A proline in a loop between two strands formed the landmark of this site, with a glutamate-rich helix on one side and hydrophobic residues on the other. It belonged to the target, a YolD-like family protein from Paenibacillus macquariensis, possibly represented by a single domain. The binder was an antibody Fv. All structures were computer models, and every effect on binding was predicted from their interfaces rather than measured.

Target sequence: MNAVPKPSGKKSTVSRPKRDDFELEELAEKIGEAKESSKRLRFVVWRNNDLIEGIVTELEPATQRVHIQTRDNGLLKILFIDILRADNIE

Starting binder: VH: EVQLVESGGGLVQPGGSLRLSCAASGFNLKTKFIHWVRQAPGKGLEWVGWIYLPWRLSNYADSVKGRFTISADTSKNTAYLQMNSLRAEDTAVYYCARQDFVVDDSNELYLYLAYWGQGTLVTVSS VL: DIQMTQSPSSLSASVGDRVTITCRASQDIYKYLAWYQQKPGKAPKLLIYSASTLQSGVPSRFSGSGSGTDFTLTISSLQPEDFATYYCQQSLTDSWTFGQGTKVEIK

Structure prediction before any mutation:
Amino acid sequence: MNAVPKPSGKKSTVSRPKRDDFELEELAEKIGEAKESSKRLRFVVWRNNDLIEGIVTELEPATQRVHIQTRDNGLLKILFIDILRADNIE
Amino acid sequence: EVQLVESGGGLVQPGGSLRLSCAASGFNLKTKFIHWVRQAPGKGLEWVGWIYLPWRLSNYADSVKGRFTISADTSKNTAYLQMNSLRAEDTAVYYCARQDFVVDDSNELYLYLAYWGQGTLVTVSS
Amino acid sequence: DIQMTQSPSSLSASVGDRVTITCRASQDIYKYLAWYQQKPGKAPKLLIYSASTLQSGVPSRFSGSGSGTDFTLTISSLQPEDFATYYCQQSLTDSWTFGQGTKVEIK
Repeated sequence: MNAVPKPSGKKSTVSRPKRDDFELEELAEKIGEAKESSKRLRFVVWRNNDLIEGIVTELEPATQRVHIQTRDNGLLKILFIDILRADNIE
Repeated sequence: EVQLVESGGGLVQPGGSLRLSCAASGFNLKTKFIHWVRQAPGKGLEWVGWIYLPWRLSNYADSVKGRFTISADTSKNTAYLQMNSLRAEDTAVYYCARQDFVVDDSNELYLYLAYWGQGTLVTVSS
Repeated sequence: DIQMTQSPSSLSASVGDRVTITCRASQDIYKYLAWYQQKPGKAPKLLIYSASTLQSGVPSRFSGSGSGTDFTLTISSLQPEDFATYYCQQSLTDSWTFGQGTKVEIK
């Protein structure tokens, strides 16, 4: 039986979801506005099953990292492209 | 197709001002870092500065800090370089360029300028 | 600011020659280095990013190597269309810098 190599759709470890430029711009702007207002957000982060809640304290242009001060896990420095979604907390 | 087109170059006296435009097409200017890079006649490339609109951040080379300002009009998908207090040494072809990135398996970020405009000439002379 | 110094400033070579251009950073920049090619009257064109990764559409005769402070661009077999000036550029910090350039002339 000759197996034809199956095109890989995704790795067994989840690949980073692709987002178009519009989605990334909206996310970047929301994070930038939250930093300015010290607004608390809920973040979904690639390869992190726990939701991260915190205040954006710094934005690093050279590394494109977002600094998030959390209640329980201290200060996190997360690569912008790894942030999948940022939600308002009701 | 990504394109960048500079305009607004010309002849200006020392101490004068000039505003350059960088019209972007094929992408939303708000989503990318936009750089200005200049090249004096017969000389090498000199980085001038960048802007990143979502975070309202910018940075400039020391040689232009305080005299040059990068801004944008998102409704026109256009970035600007406002040049004040111009000097003879500011004579150059001015390029705008879009920063792109890649992230490797170690989560390291690598940045580069993949898309450039054609340039616009600024001449500062009496 | 991080100073980028290229060597040589210019060179002349024949078609088919192996050409090597070096770039030295004034401090450790890891692999945050790109190479650009510029022909007279044209905008620069990206050749290599992350010190050694070839940009799509760039001929395989171009290669880059190095990390830290010392980097090399190599053209394995010089072609007539490779007559140009080559620039290295660091992106480690928020303030970018280019090397002064290396002009490659065909004999």

Numbering ran sequentially along each chain rather than by an antibody scheme. Binder residues are labelled heavy-chain or light-chain, and all others belong to the target. At the start, heavy-chain Phe33, Trp50 and Leu57 and light-chain Asp94 surrounded the target's Pro61. CDR-H1 and CDR-H2 met the acidic helix, while CDR-H3 reached Thr63, Gln64, Leu79 and Ile81. Each candidate was built on the running best and compared with it.

For this binder, heavy-chain W55L was predicted to hinder binding severely. The CDR-H2 tryptophan had hydrogen-bonded to the backbone of the target's Ala28 and packed against Leu59, Gln64, Val66 and Phe80. With leucine, the complex could not be modelled with confidence, so no new contacts could be assigned. Leucine is hydrophobic but has neither the broad ring nor the NH donor of an indole, and either might have been missed. The starting design remained the running best.

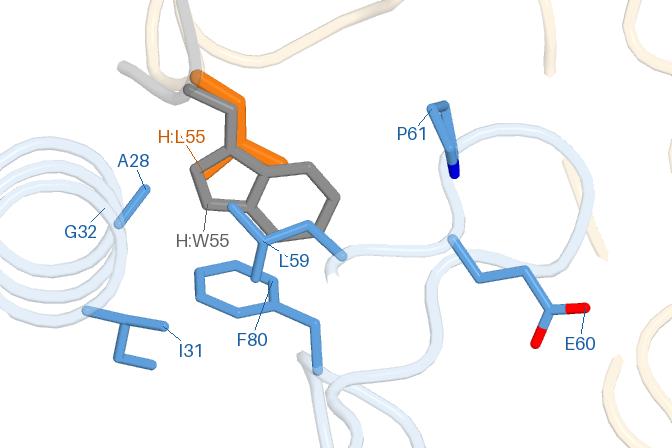
Close-up of heavy-chain W55L with target residues including Ala28, Leu59 and Phe80, showing the old side chain in gray, the new one in orange and the target's residues in blue. Throughout, dashed lines are the polar contacts of just the one model drawn; the text follows the consensus of the predictions, so the two can differ.

With light-chain L92P, predicted binding improved. Both leucine and proline at this CDR-L3 position only grazed the target's Ala62, and elsewhere heavy-chain Trp55 lost its packing against Val66, so the contacts did not explain the gain. Proline restricts the backbone and may have steadied the loop. This candidate became the running best.

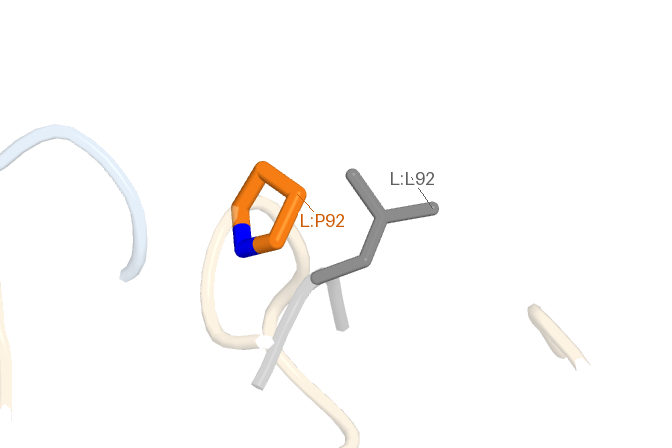
Close-up of light-chain L92P, with no target residue near enough to be drawn.

As modelled, heavy-chain R56I was a loss for binding. The CDR-H2 arginine had formed salt bridges with Glu29 and Glu36 on the target helix, whereas isoleucine made no lasting contact. Heavy-chain Trp55 exchanged packing on Ala28 for Val66, and heavy-chain Val103 reached Arg16. A short, uncharged side chain was probably a poor match for this acidic surface, and the arginine was retained.

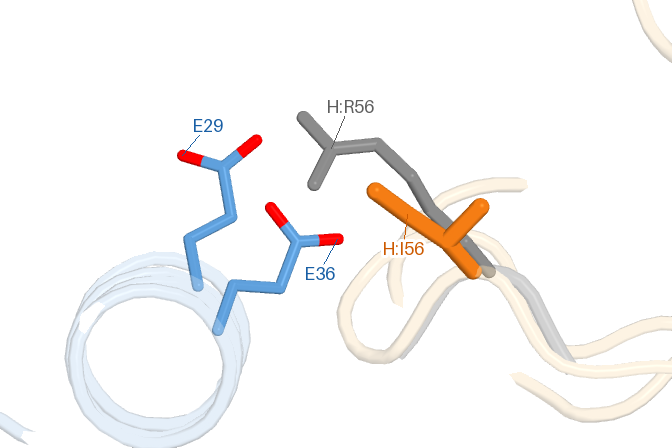
Close-up of heavy-chain R56I with target residues Glu29 and Glu36.

Following heavy-chain N28L, predicted affinity increased relative to the running best. Neither side chain at this CDR-H1 position contacted the target consistently, and the salt bridge from heavy-chain Arg56 to Glu29 disappeared. The contacts therefore offered no explanation, although an effect on loop shape was possible. The swap was carried forward alongside light-chain L92P.

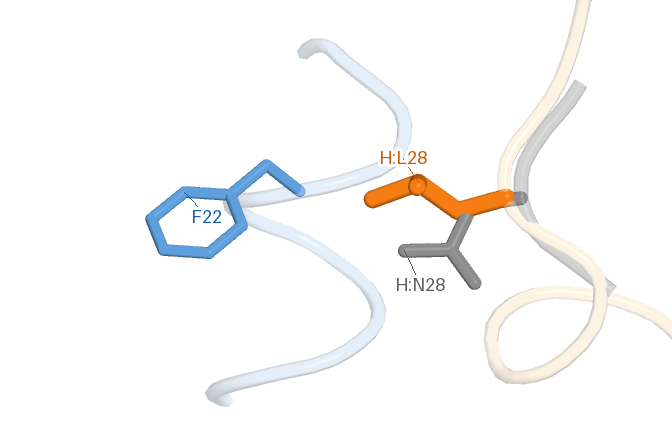
Close-up of heavy-chain N28L with target residue Phe22.

When edited by heavy-chain V103F + light-chain D94M, the binder was expected to bind less strongly. In CDR-H3, valine had packed against the target's Leu79, but phenylalanine only brushed Arg16. In CDR-L3, methionine replaced the aspartate's hydrogen bond to the Ala62 backbone with packing on Pro61 and Ala62. Heavy-chain Asn107 also lost its hydrogen bond to Asp82, and heavy-chain Leu109 left Leu79. The pattern suggested a less well-seated CDR-H3, but this candidate could not separate the two swaps, and neither was kept.

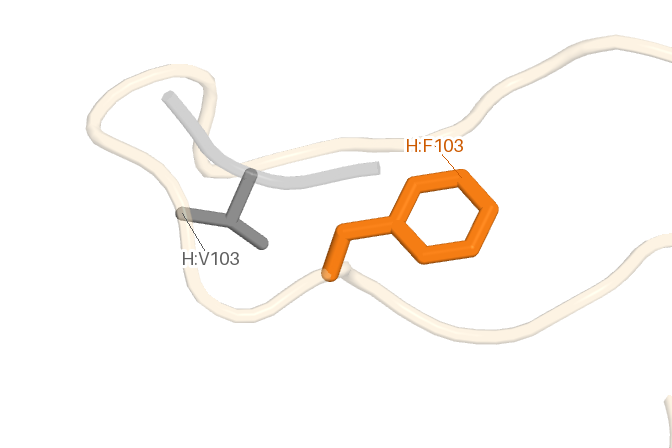
Close-up of heavy-chain V103F, with the old binder laid onto the new pose and no target residue near enough to be drawn.

The pair heavy-chain F33I + P54L made the modelled hold on the target much looser. Isoleucine in CDR-H1 still packed on Pro61, and leucine in CDR-H2 touched Glu25 as well as the proline's former partner, Ala28. However, the binder shifted on the target. Heavy-chain Lys30 gained a salt bridge to Glu25, and heavy-chain Trp50 and Tyr52 reached Ala62 and Pro61, respectively, while packing was lost at Asp21, Thr63 and Leu79. The displaced pose apparently cost more than it gained, and both swaps were dropped.

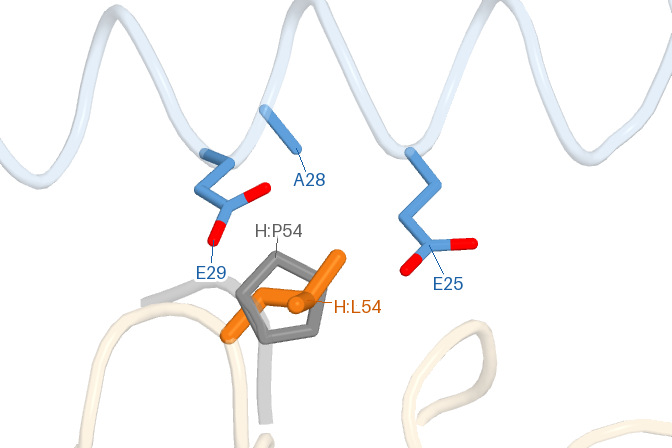
Close-up of heavy-chain P54L with target residues Glu25, Ala28 and Glu29.

For this binder, heavy-chain L111Y + light-chain S91Y was predicted to hinder binding. The CDR-H3 leucine had lain at the fringe of Pro61, Ala62 and Gln64. Its tyrosine replacement hydrogen-bonded to the Pro61 backbone and packed on Ala62 and Gln64, and heavy-chain Arg56 regained Glu29. The CDR-L3 tyrosine had no persistent target contact, where serine had grazed Ala62. These mostly added contacts did not account for the decline, though two new rings may have crowded the loops. The pair was discarded.

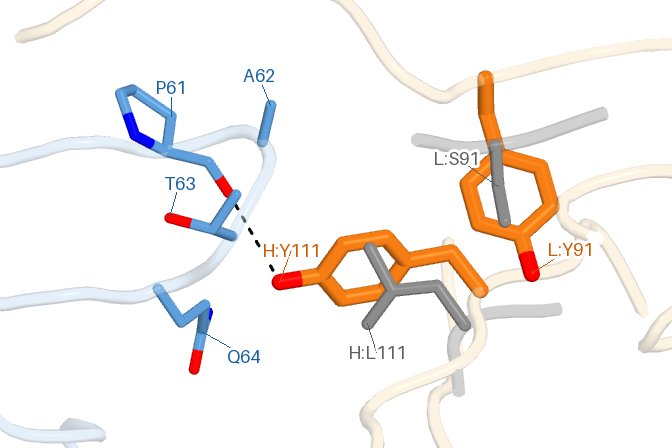
Close-up of heavy-chain L111Y + light-chain S91Y with target residues Pro61, Ala62, Thr63 and Gln64.

With heavy-chain V102T, predicted binding was essentially unaffected. Neither residue at this CDR-H3 position engaged the target steadily. Threonine has nearly the shape of valine, and its hydroxyl appeared to make little difference here. The running best stood.

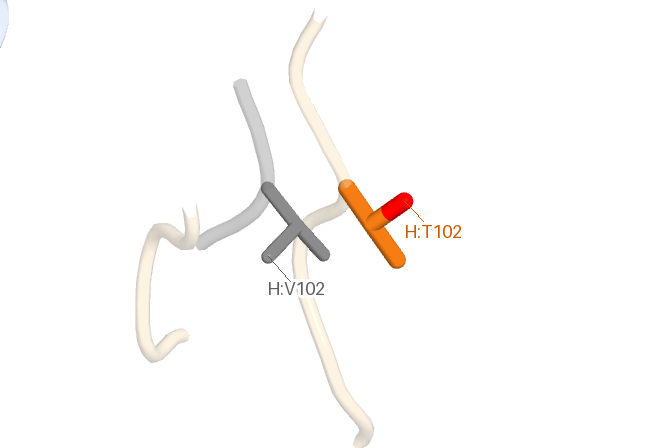
Close-up of heavy-chain V102T, with no target residue near enough to be drawn.

In the models, heavy-chain V103I amounted to neither gain nor loss for binding. Isoleucine preserved the valine's packing on Leu79 and extended to Ile81, while the bridge from heavy-chain Arg56 to Glu29 reappeared. This hydrophobic patch seemed to accept a slightly longer branched side chain without rewarding it, and valine stayed.

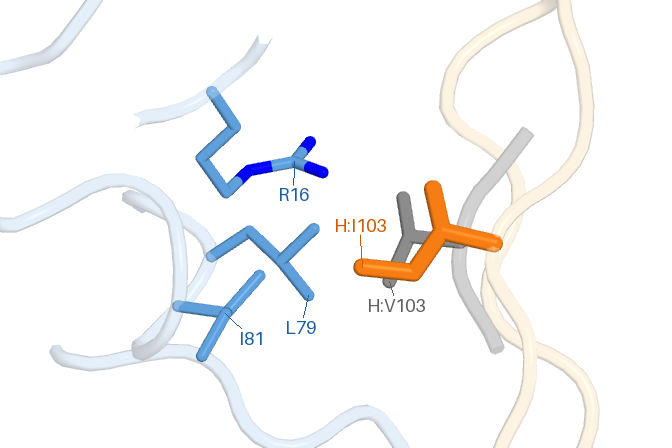
Close-up of heavy-chain V103I with target residues Arg16, Leu79 and Ile81.

After heavy-chain F101H, predicted affinity was maintained at about the level of the running best. The CDR-H3 phenylalanine had packed on Ile81, whereas the smaller, more polar histidine found no stable partner. Heavy-chain Arg56 again reached Glu29. The phenyl ring's contact with Ile81 thus appeared dispensable, but the swap offered no advantage and was not adopted.

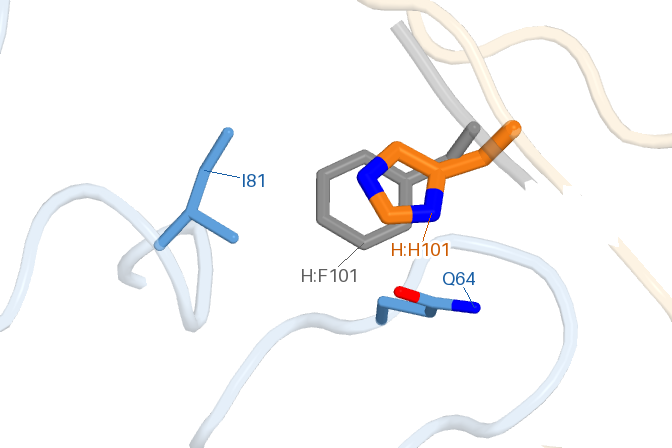
Close-up of heavy-chain F101H with target residues Gln64 and Ile81.

Carrying heavy-chain F33M, the binder was expected to bind less strongly. Methionine still packed on Pro61, heavy-chain Leu28 reached Phe22, and heavy-chain Trp55 added Pro61 and Val66. Light-chain Asp94, however, lost its hydrogen bond to the Ala62 backbone. Aromatic rings stack well against proline, so a flexible chain may have supported this target loop less effectively. Phenylalanine was retained.

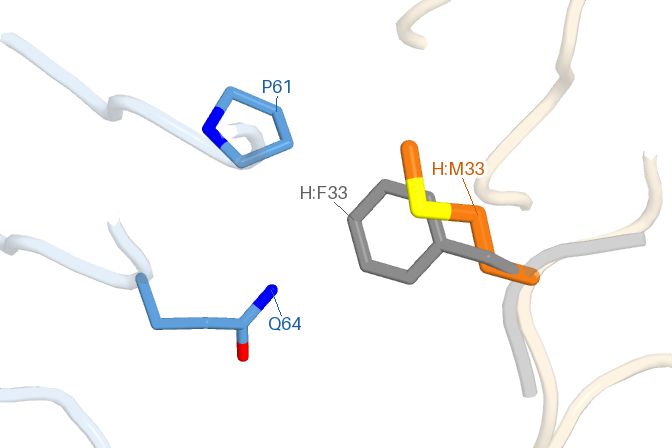
Close-up of heavy-chain F33M with target residues Pro61 and Gln64.

The swap heavy-chain L109K left the computed hold on the target far looser. This CDR-H3 leucine had packed against Thr63, Gln64 and Leu79. Lysine engaged only Gln64, through packing and a hydrogen bond, and heavy-chain Phe33 also came to touch that residue. A long, charged side chain was probably costly to confine among uncharged neighbours without a salt-bridge partner. The running best was unchanged.

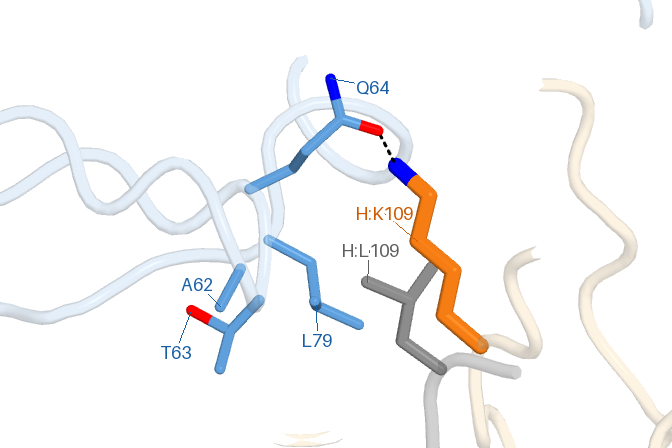
Close-up of heavy-chain L109K with target residues Ala62, Thr63, Gln64 and Leu79.

For this binder, heavy-chain W55H was predicted to hinder binding greatly. In the running best, the tryptophan hydrogen-bonded to the Ala28 backbone and packed on Ala28, Leu59, Gln64 and Phe80. Histidine, like leucine earlier, yielded no reliable binding arrangement. Since neither a smaller ring with an NH donor nor an aliphatic group sufficed, the full indole appeared necessary to bridge the target's helix and strands. Tryptophan stayed.

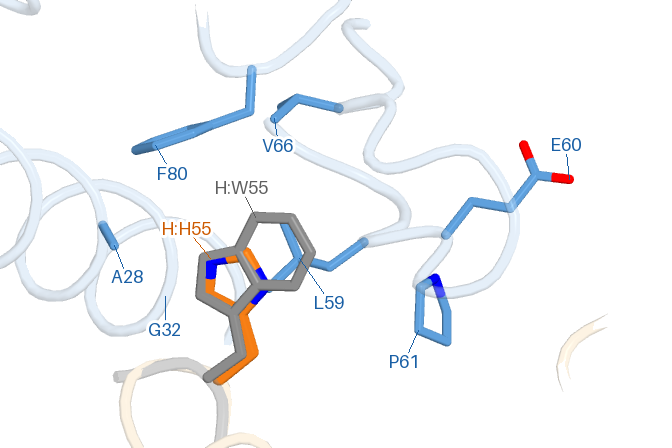
Close-up of heavy-chain W55H with target residues including Ala28, Leu59, Val66 and Phe80.

With heavy-chain V103F alone, predicted binding suffered. Phenylalanine kept the valine's contact with Leu79 and added Ile81, and heavy-chain Arg56 regained Glu29. The tolerated isoleucine had shown the same changes, so the contacts did not explain the difference, and the ring's bulk or shape was a likelier cause. The swap was dropped, and its effect suggested that it had contributed to the decline seen with light-chain D94M.

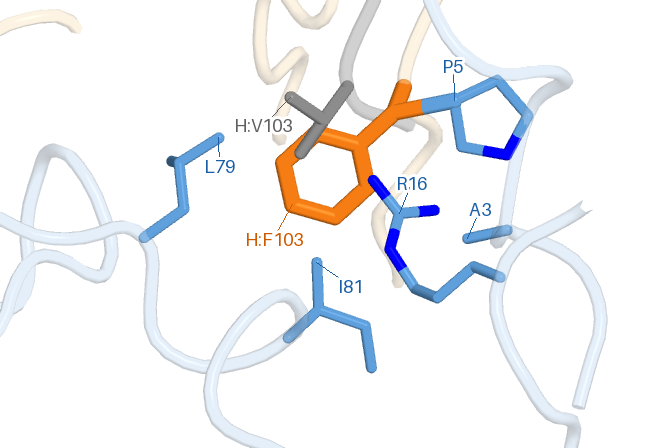
Close-up of heavy-chain V103F with target residues including Arg16, Leu79 and Ile81.

As modelled, heavy-chain F101M + L109T was a gain for binding. Methionine preserved the phenylalanine's packing on Ile81 and added Gln64. Threonine gave up the leucine's contact with Leu79 but still packed on Thr63 and Gln64, and it hydrogen-bonded to the Thr63 backbone. Elsewhere, heavy-chain Val103 reached Ile81, and heavy-chain Arg56 bridged to Glu29 and packed on Glu33. A compact hydroxyl-bearing residue may have suited the target loop where lysine had not, but neither swap was tested alone, so the credit belonged to the pair. Both entered the running best.

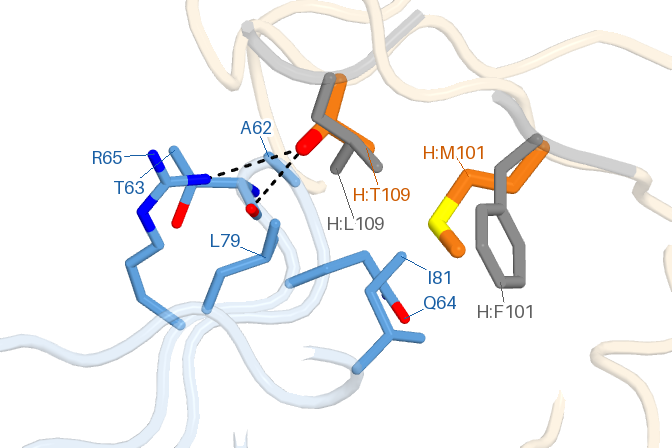
Close-up of heavy-chain F101M + L109T with target residues including Thr63, Gln64, Leu79 and Ile81.

Following heavy-chain P54L alone, predicted affinity decreased sharply. Leucine again added Glu25 to the proline's contact with Ala28, while heavy-chain Lys30 gained a salt bridge to Glu25 and heavy-chain Trp55 touched Val66. Against this, heavy-chain Thr31 left Glu25, and the salt bridges from heavy-chain Lys32 to Asp21 and heavy-chain Arg56 to Glu29 broke. The compact, rigid proline probably let CDR-H2 sit closely against the helix, and its removal could explain much of the earlier loss alongside heavy-chain F33I. The swap was not kept.

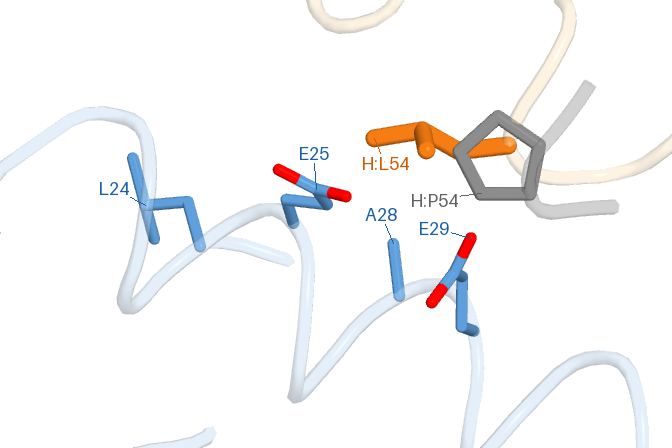
Close-up of heavy-chain P54L with target residues Leu24, Glu25, Ala28 and Glu29.

The best design overall combined heavy-chain N28L + F101M + L109T with light-chain L92P. Its interface was modelled with confidence, and its predicted binding was far better than that of the starting design.

Final binder: VH: EVQLVESGGGLVQPGGSLRLSCAASGFLLKTKFIHWVRQAPGKGLEWVGWIYLPWRLSNYADSVKGRFTISADTSKNTAYLQMNSLRAEDTAVYYCARQDMVVDDSNETYLYLAYWGQGTLVTVSS VL: DIQMTQSPSSLSASVGDRVTITCRASQDIYKYLAWYQQKPGKAPKLLIYSASTLQSGVPSRFSGSGSGTDFTLTISSLQPEDFATYYCQQSPTDSWTFGQGTKVEIK

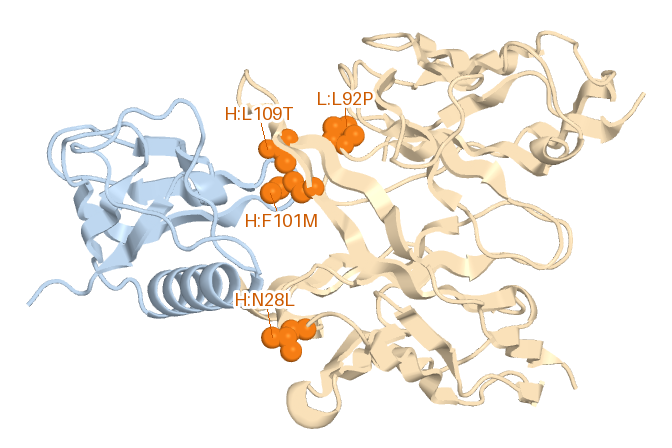
The whole final complex, with the target in pale blue, the binder in pale orange and the side chains that differ from the start as orange spheres.

Taken together, the predictions favored an interface anchored by CDR-H2: tryptophan at heavy-chain 55 against Ala28, Leu59 and Phe80, proline at heavy-chain 54 against the helix, and arginine at heavy-chain 56 facing Glu29, Glu33 and Glu36. Phenylalanine at heavy-chain 33 was preferred against Pro61. In CDR-H3, they favored valine or isoleucine at heavy-chain 103 for the Leu79 and Ile81 patch, and methionine at 101 together with threonine at 109 around Thr63 and Gln64. Heavy-chain Lys32 paired with Asp21 and heavy-chain Asn107 bonded to Arg16 and Asp82, though neither was varied. At the margins, heavy-chain Leu28 and light-chain Pro92 were favored without clear contact gains.

The predictions disfavored shrinking the tryptophan, replacing heavy-chain Pro54 with leucine, removing the arginine's charge, or introducing methionine at heavy-chain 33, phenylalanine at 103, lysine at 109 or paired tyrosines at heavy-chain 111 and light-chain 91. Extra contacts alone were a poor guide, and the models generally favored side chains that fitted the site while leaving its anchors in place.